Shaping a nanobody against a MarR family regulator

The target, a MarR family transcriptional regulator from Euzebya pacifica: MTDAEEPRWLDPTQMAAWVRLVQVMAWLPPKLDEALKPHGLNTFEYGILVSLSDAPNGQVPVSTLAARARGSQSRVSHAVTRLQAKGWVCRSASTTDRRLSIVTLTDAGRARLVAAAPDHVESVRESVIDVLDDEQLLGLGSACAAIARGLQPADLPGMAPPGPWD

The starting nanobody (VHH): QVQLQESGGGLVQAGGSLRLSCAASGRTDIISIMGWFRQAPGTEREFVAAIFLRDGSTYYADSVKGRFTISIDKAKNTVYLQMNSLKPEDTAVYYCAAIRISGGLVVALYWGQGTQVTVSS

A model of the two together, with the target as the first chain:
Amino acid sequence: MTDAEEPRWLDPTQMAAWVRLVQVMAWLPPKLDEALKPHGLNTFEYGILVSLSDAPNGQVPVSTLAARARGSQSRVSHAVTRLQAKGWVCRSASTTDRRLSIVTLTDAGRARLVAAAPDHVESVRESVIDVLDDEQLLGLGSACAAIARGLQPADLPGMAPPGPWD
Amino acid sequence: QVQLQESGGGLVQAGGSLRLSCAASGRTDIISIMGWFRQAPGTEREFVAAIFLRDGSTYYADSVKGRFTISIDKAKNTVYLQMNSLKPEDTAVYYCAAIRISGGLVVALYWGQGTQVTVSS
């Protein structure tokens, strides 16, 4: 058998980089959740509140929230139920499609979103931003942008602000 | 690029009033939310009030509802915090904050330098 018929195995450098990415994906969310816990939130729930605040009238269909997070509608619906129980969002049926569930950010939810923002941002800084020098930060942004372009759902526009690598 | 300059702090007797100002300069077109936080010695920073620039809606911490009013003069890119019926518990350094939201994420947070408010009994 020739080398051309074997899988393209990762070389040692490629494996080391891949393992670090996997570790960050596994370890970062629980760390961010710690900073949000005093606010009654986890990172997934906070992302829902922020996404709603960015939408017109603070309203987004559940299906759109699920698509943006690459999550199932059931995971989003469960999180919305928890947020609704706290009074931070509410649900309604669409007036044009009764099966379409609309999530609306409440006044209390908007206040909670703002109150938690400094702790969330400081956690991101402590965990990711402040441990990198400028070259590493630019490299992270460039690498993640390249990877995300290939992963981006075809029916969703890009969601990140532009950086120097765009 | 967003710079925030606070003013209006000072010493006031309980029951009195103060108005804080926060002038924003630089890339003010990217700001989603402006607001106020405060921190007293030995305590954690706490949310006070915010205004969402898209629709002008305002939100308050329970401890200040009915006493404080946040407003904006968009022509001057300046946010105000009118503080009435002040209590000694309101004594703190007050910080102006600006938050940028893009793509469903908080992507930037800017702080002013802080202004001291002292309420004497």

The site is mostly helical. The binder's framework residues Phe37, Phe47 and Trp111 cover a nonpolar strip of target Ala111, Val114, Ala115 and Pro118. Its CDR2 loop meets target Asp54, Asp107 and Arg110, while CDR3 lies over target Tyr46 and Val50, near the target loop carrying Met159 and Pro161.

Numbering runs sequentially along each chain, without an antibody scheme, and residues not marked as the target's are the binder's. All structures and outcomes here come from computation, not experiment. Each mutant is compared with the baseline, the best design so far.

1. What is expected of methionine in place of Arg100 and valine in place of Ser102? Result: Binding is predicted to be comparable, so the baseline stays. Both CDR3 positions are peripheral. Met100 gives up arginine's faint contact with target Pro161, while Val102 settles against that proline, with no evident net benefit.

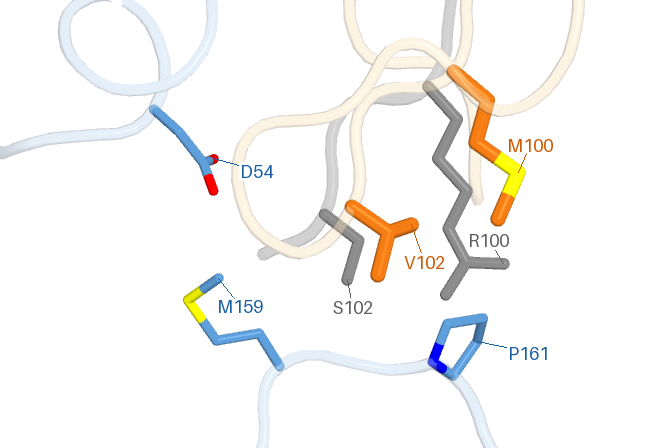
Valine at 102 and methionine at 100 near target Asp54, Met159 and Pro161, with old side chains gray, new ones orange and target residues blue. These views use one predicted model apiece and draw its polar contacts as dashes; the text goes by what most predictions agree on, which may be fewer bonds.

2. In which direction does asparagine in place of Tyr59 push binding? Result: Sharply upward in the prediction, making this the baseline. This CDR2 residue still rests on target Arg110 and Ala111, but its hydrogen bond moves from target Arg110 to the backbone of target Asp107. Asp55 gains a salt bridge to target Arg110, perhaps because the smaller side chain leaves room for the charges to meet.

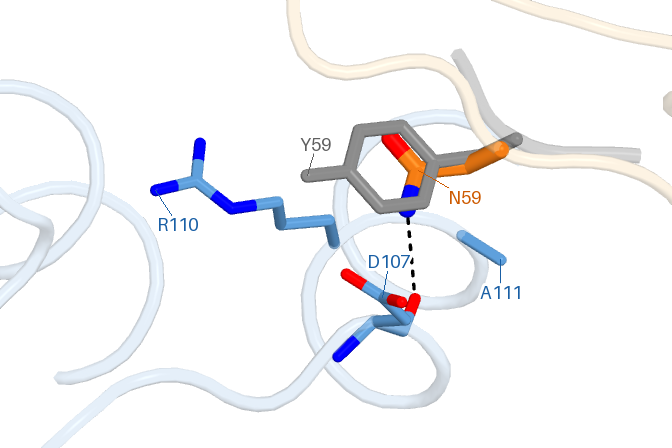
Asparagine at 59 beside target Asp107, Arg110 and Ala111.

3. How does a mutant with methionine in place of Ile33 and isoleucine in place of Ser102 rank? Result: Far below the baseline in predicted binding. No reliable bound arrangement emerges, so contacts cannot explain the drop. Ile33 in CDR1 normally sits against target Val114, a fit that methionine may disturb, but neither substitution is tested alone.

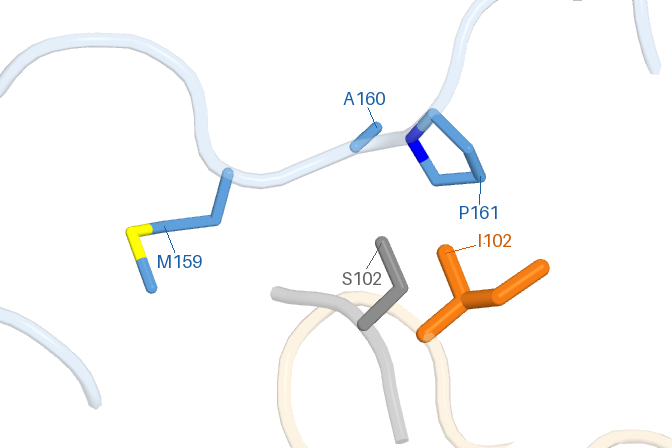
Isoleucine at 102 near target Met159, Ala160 and Pro161.

4. With leucine in place of Phe52 and tyrosine in place of Arg54, does the binder hold on differently? Result: Yes, it is predicted to lose much of its hold, and its placement becomes uncertain. In the baseline's CDR2, Phe52 covers target Arg110 and Val114, and Arg54 forms a salt bridge with target Asp54. Losing the ring, the charge or both could be responsible.

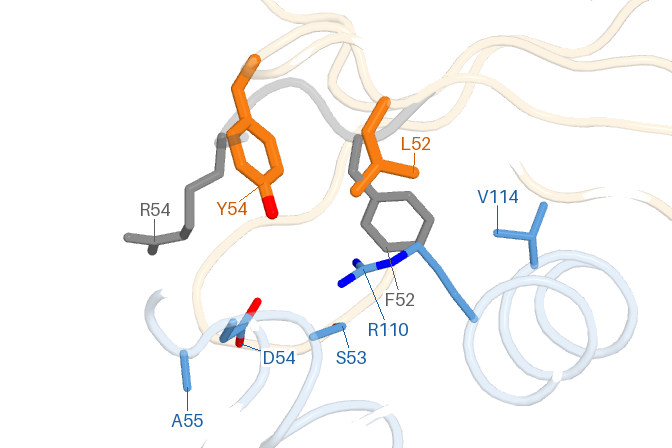
Leucine at 52 and tyrosine at 54 with target Asp54, Arg110 and Val114.

5. What do methionine in place of Val107 and tryptophan in place of Leu109 do to the interaction? Result: They are predicted to loosen it greatly, leaving no dependable model of the complex. In the baseline's CDR3, Val107 only grazes target Pro161, whereas Leu109 lies against target Pro118 and Val121. Tryptophan may be too bulky there.

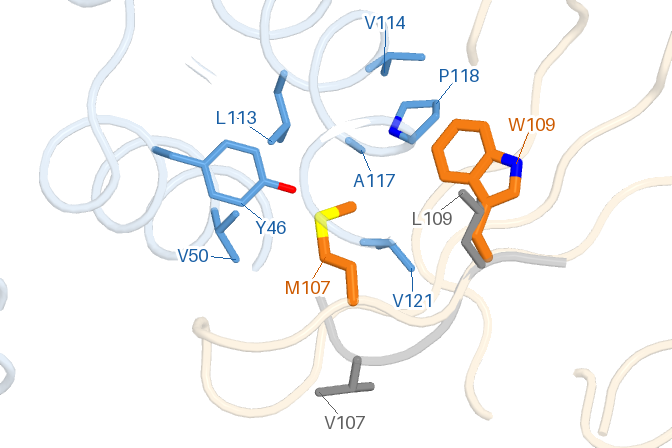
Tryptophan at 109 and methionine at 107 with target Tyr46, Val50, Pro118 and Val121.

6. Would asparagine in place of Ile101 and arginine in place of Gly103 be a step backward? Result: Yes, predicted binding worsens greatly. Ile101 in CDR3 leans on target Val50 and Asp54; asparagine keeps the first contact and hydrogen-bonds to target Ser53. Arg103 reaches target Met159 and bonds through its backbone to target Asp54. The new polar contacts may not repay the loss of nonpolar surface or glycine's flexibility.

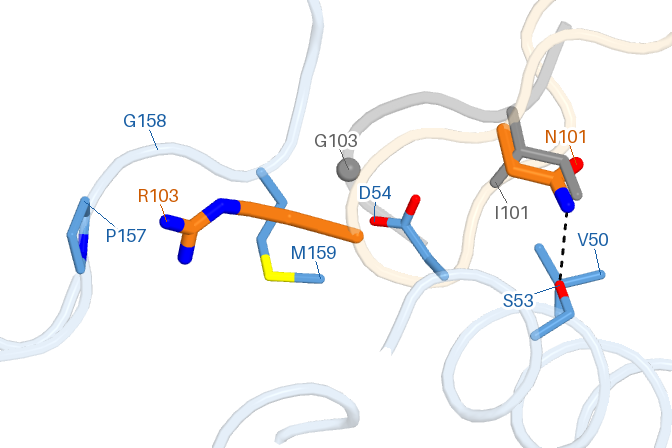
Asparagine at 101 and arginine at 103 with target Val50, Ser53, Asp54 and Met159.

7. What is expected of glycine in place of Asp55 and alanine in place of Ile101? Result: Predicted binding is badly impaired. Glycine removes the salt bridge to target Arg110, and alanine scarcely reaches target Val50. Val106 also leaves that valine, Phe37 leaves target Ala115, and Gly104 loses its hydrogen bond to target Asp54, suggesting a wider loosening.

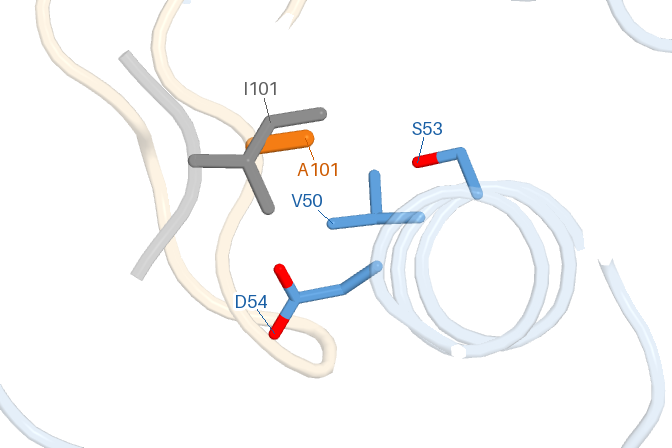
Alanine at 101 near target Val50, Ser53 and Asp54.

8. Which way do tyrosine in place of Phe52 and histidine in place of Ile99 push binding? Result: Steeply downward in the prediction, with no trustworthy placement of the binder. Phe52 normally covers target Arg110 and Val114, and Ile99 in CDR3 brushes target Val114 and Ala117. Polar histidine may suit that nonpolar patch poorly, though this pair cannot separate the effects.

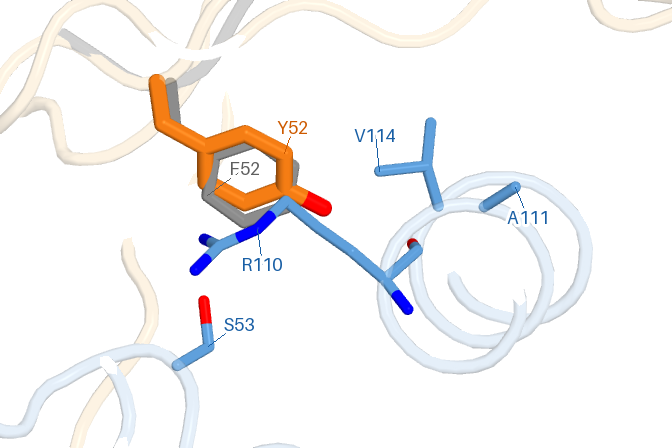
Tyrosine at 52 with target Ser53, Arg110, Ala111 and Val114.

9. Where does a mutant with tyrosine in place of Ser102 and valine in place of Leu109 rank? Result: Above the baseline in predicted binding, and both substitutions carry forward. Tyr102 rests on target Pro161, which serine only skims; aromatic rings often pair well with proline. Val109 keeps target Pro118 and trades target Val121 for Ala117, while Ile99 closes onto target Val114 and Ala117. This packing seems to outweigh the loss of two links to target Asp54: the Arg54 salt bridge and the Gly104 hydrogen bond.

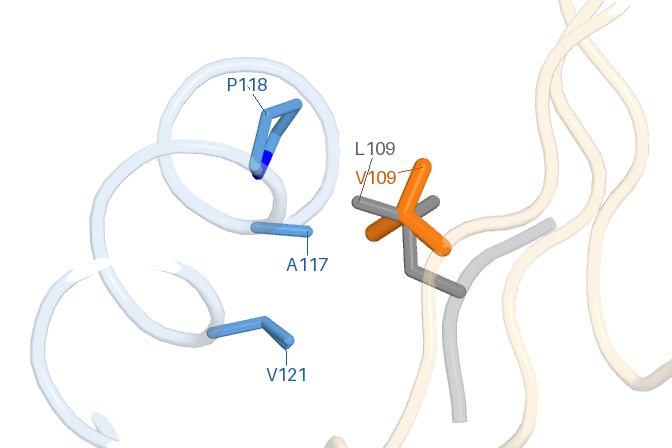
Valine at 109 beside target Ala117, Pro118 and Val121.

10. With serine in place of Ile101 and valine in place of Leu105, does the grip change? Result: Yes, it is predicted to weaken. Position 105 hardly meets the target either way. Ser101 exchanges packing against target Val50 for a hydrogen bond to target Asp54, apparently a poor trade.

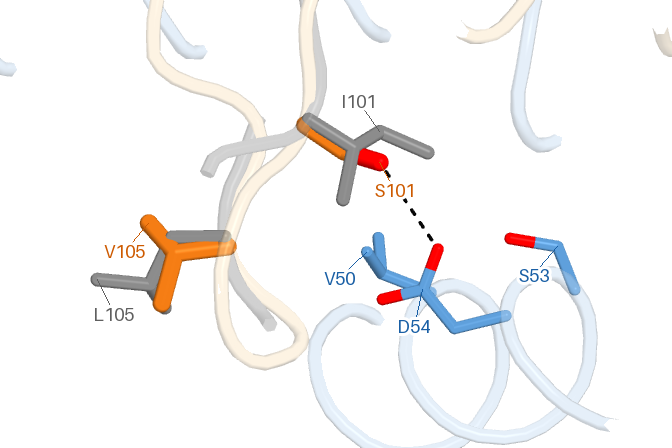
Serine at 101 and valine at 105 near target Val50, Ser53 and Asp54.

11. What do tryptophan in place of Asn59 and leucine in place of Ile101 do to the interaction? Result: They loosen it severely in the prediction, and no credible complex emerges. Tryptophan may crowd the spot where Asn59 bonds to the backbone of target Asp107, and leucine's different branching may fit target Val50 less well.

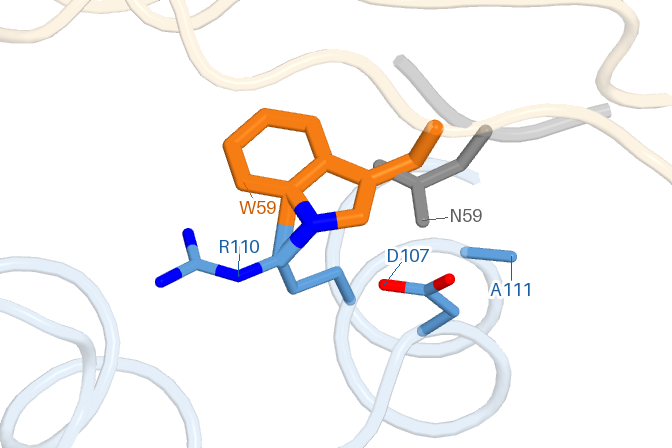
Tryptophan at 59 with target Asp107, Arg110 and Ala111.

12. Would arginine in place of Asp55 be a step backward? Result: Yes, computed binding is far worse. The salt bridge to target Arg110 disappears, and Arg55 lies against target Asn57 instead. Ile99 also loses its packing on target Val114 and Ala117. This lone substitution suggests that negative charge matters here.

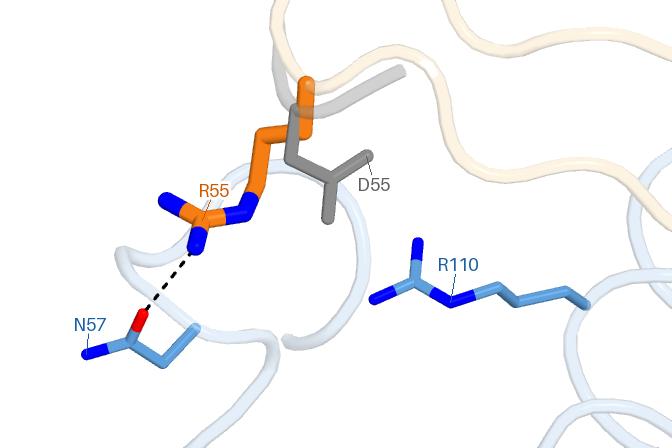
Arginine at 55 with target Asn57 and Arg110.

13. What is expected of arginine in place of Gly103 and glycine in place of Leu105? Result: Binding is expected to be greatly impaired. Unlike glycine, Arg103 presses against target Met159, but it also approaches target Arg68, where like charges probably repel. Position 105 stays marginal, while Val106 loses target Tyr46 and Ile99 loses target Ala117.

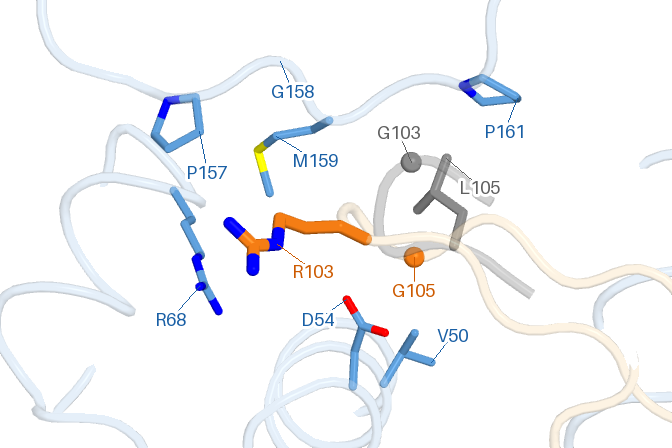
Arginine at 103 and glycine at 105 with target Val50, Arg68 and Met159.

14. In which direction do histidine in place of Ile101 and isoleucine in place of Val106 push binding? Result: Far downward, as modelled. His101 keeps target Val50, adds target Asp54 and hydrogen-bonds to target Ser53. Ile106 keeps target Tyr46 and Val50 but swaps target Ala117 for Val121. These contacts do not explain so large a fall.

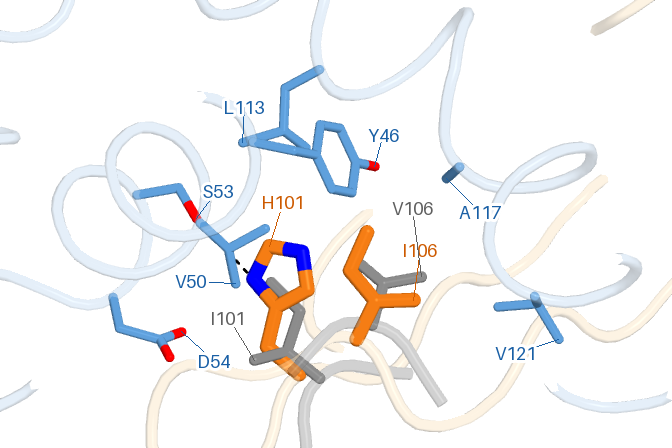
Isoleucine at 106 and histidine at 101 with target Tyr46, Val50, Ser53 and Val121.

15. How does a mutant with leucine in place of Gly103 and phenylalanine in place of Val106 rank? Result: Far below the baseline in predicted binding. Leu103 reaches target Met159 and Ala160, while Phe106 abandons target Tyr46, Val50 and Ala117 for Pro161. Val107 moves onto target Val50 and Ile99 loses its packing, suggesting that the added bulk rearranges CDR3.

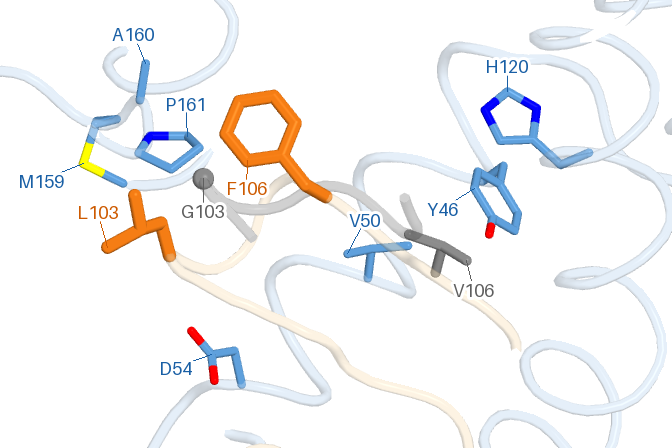
Phenylalanine at 106 and leucine at 103 with target Tyr46, Val50, Met159 and Pro161.

16. With tyrosine in place of Phe52 and valine in place of Asn59, does the binder hold on differently? Result: Yes, it is predicted to hold on better, and this becomes the baseline. Tyr52 keeps the ring contacts with target Arg110 and Val114 and adds a hydrogen bond to that arginine's backbone. Val59 replaces the hydrogen bond to target Asp107 with packing. Neither earns sole credit, but tyrosine's acceptance here points toward histidine as the trouble in mutant 8.

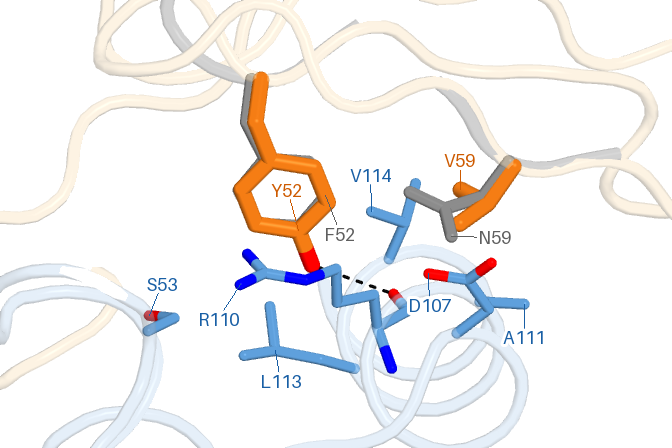
Tyrosine at 52 and valine at 59 with target Asp107, Arg110, Ala111 and Val114.

17. What do tyrosine in place of Leu105 and tyrosine in place of Val109 do to the interaction? Result: They are predicted to loosen it. Position 105 still only skims target Val50. Tyr109 leaves target Ala117 and Pro118 for target Val121 and a hydrogen bond to target Glu122. Framework Arg45 loses target Pro118 and its salt bridge to target Asp119, possibly displaced by the larger ring.

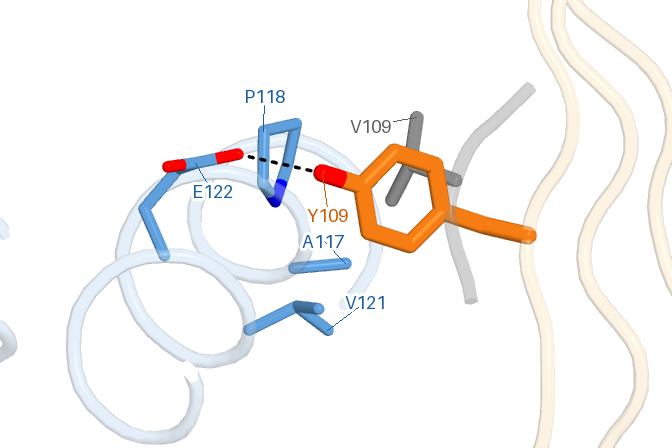
Tyrosine at 109 with target Ala117, Pro118, Val121 and Glu122.

The best design is mutant 16, which differs from the start by Tyr52, Val59, Tyr102 and Val109. It is predicted to bind far better than the starting nanobody, with a confidently modelled interface.

Its sequence: QVQLQESGGGLVQAGGSLRLSCAASGRTDIISIMGWFRQAPGTEREFVAAIYLRDGSTVYADSVKGRFTISIDKAKNTVYLQMNSLKPEDTAVYYCAAIRIYGGLVVAVYWGQGTQVTVSS

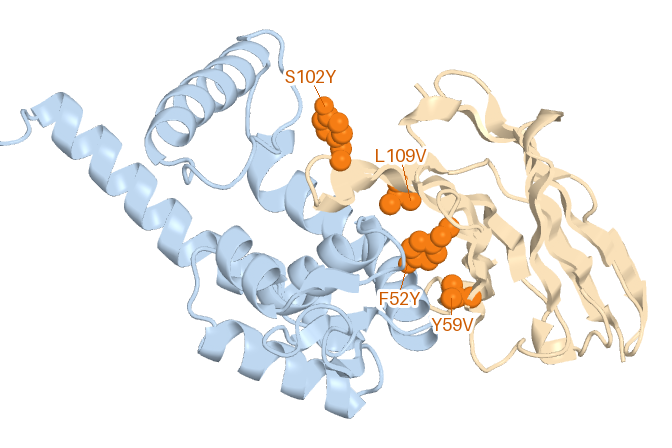
The whole final complex, with the target pale blue, the binder pale orange and side chains that differ from the start as orange spheres.

The predictions favor a closely fitted nonpolar core with complementary charges around it. Ile33, Phe37, Phe47, Ala50, Ile99 and Trp111 cover the target helix around Val114 and Pro118, though most are never varied. Asp55 pairs with target Arg110, the best-supported charge preference, and the final model also pairs Arg54 with target Asp54 and Arg45 with target Asp119.

In CDR2, the favored designs have an aromatic ring at 52 and a compact residue, asparagine or valine, at 59. In CDR3, they have isoleucine at 101 and valine at 106 against target Val50, tyrosine at 102 against target Pro161 and Pro162, and valine at 109 against target Ala117 and Pro118.

The predictions argue against a positive charge at 55. Less firmly, because the substitutions come in pairs, they discourage replacing Ile101, enlarging Gly103 or Val106, and putting large rings at 109. In these models, a new hydrogen bond in CDR3 does not make up for disturbed packing.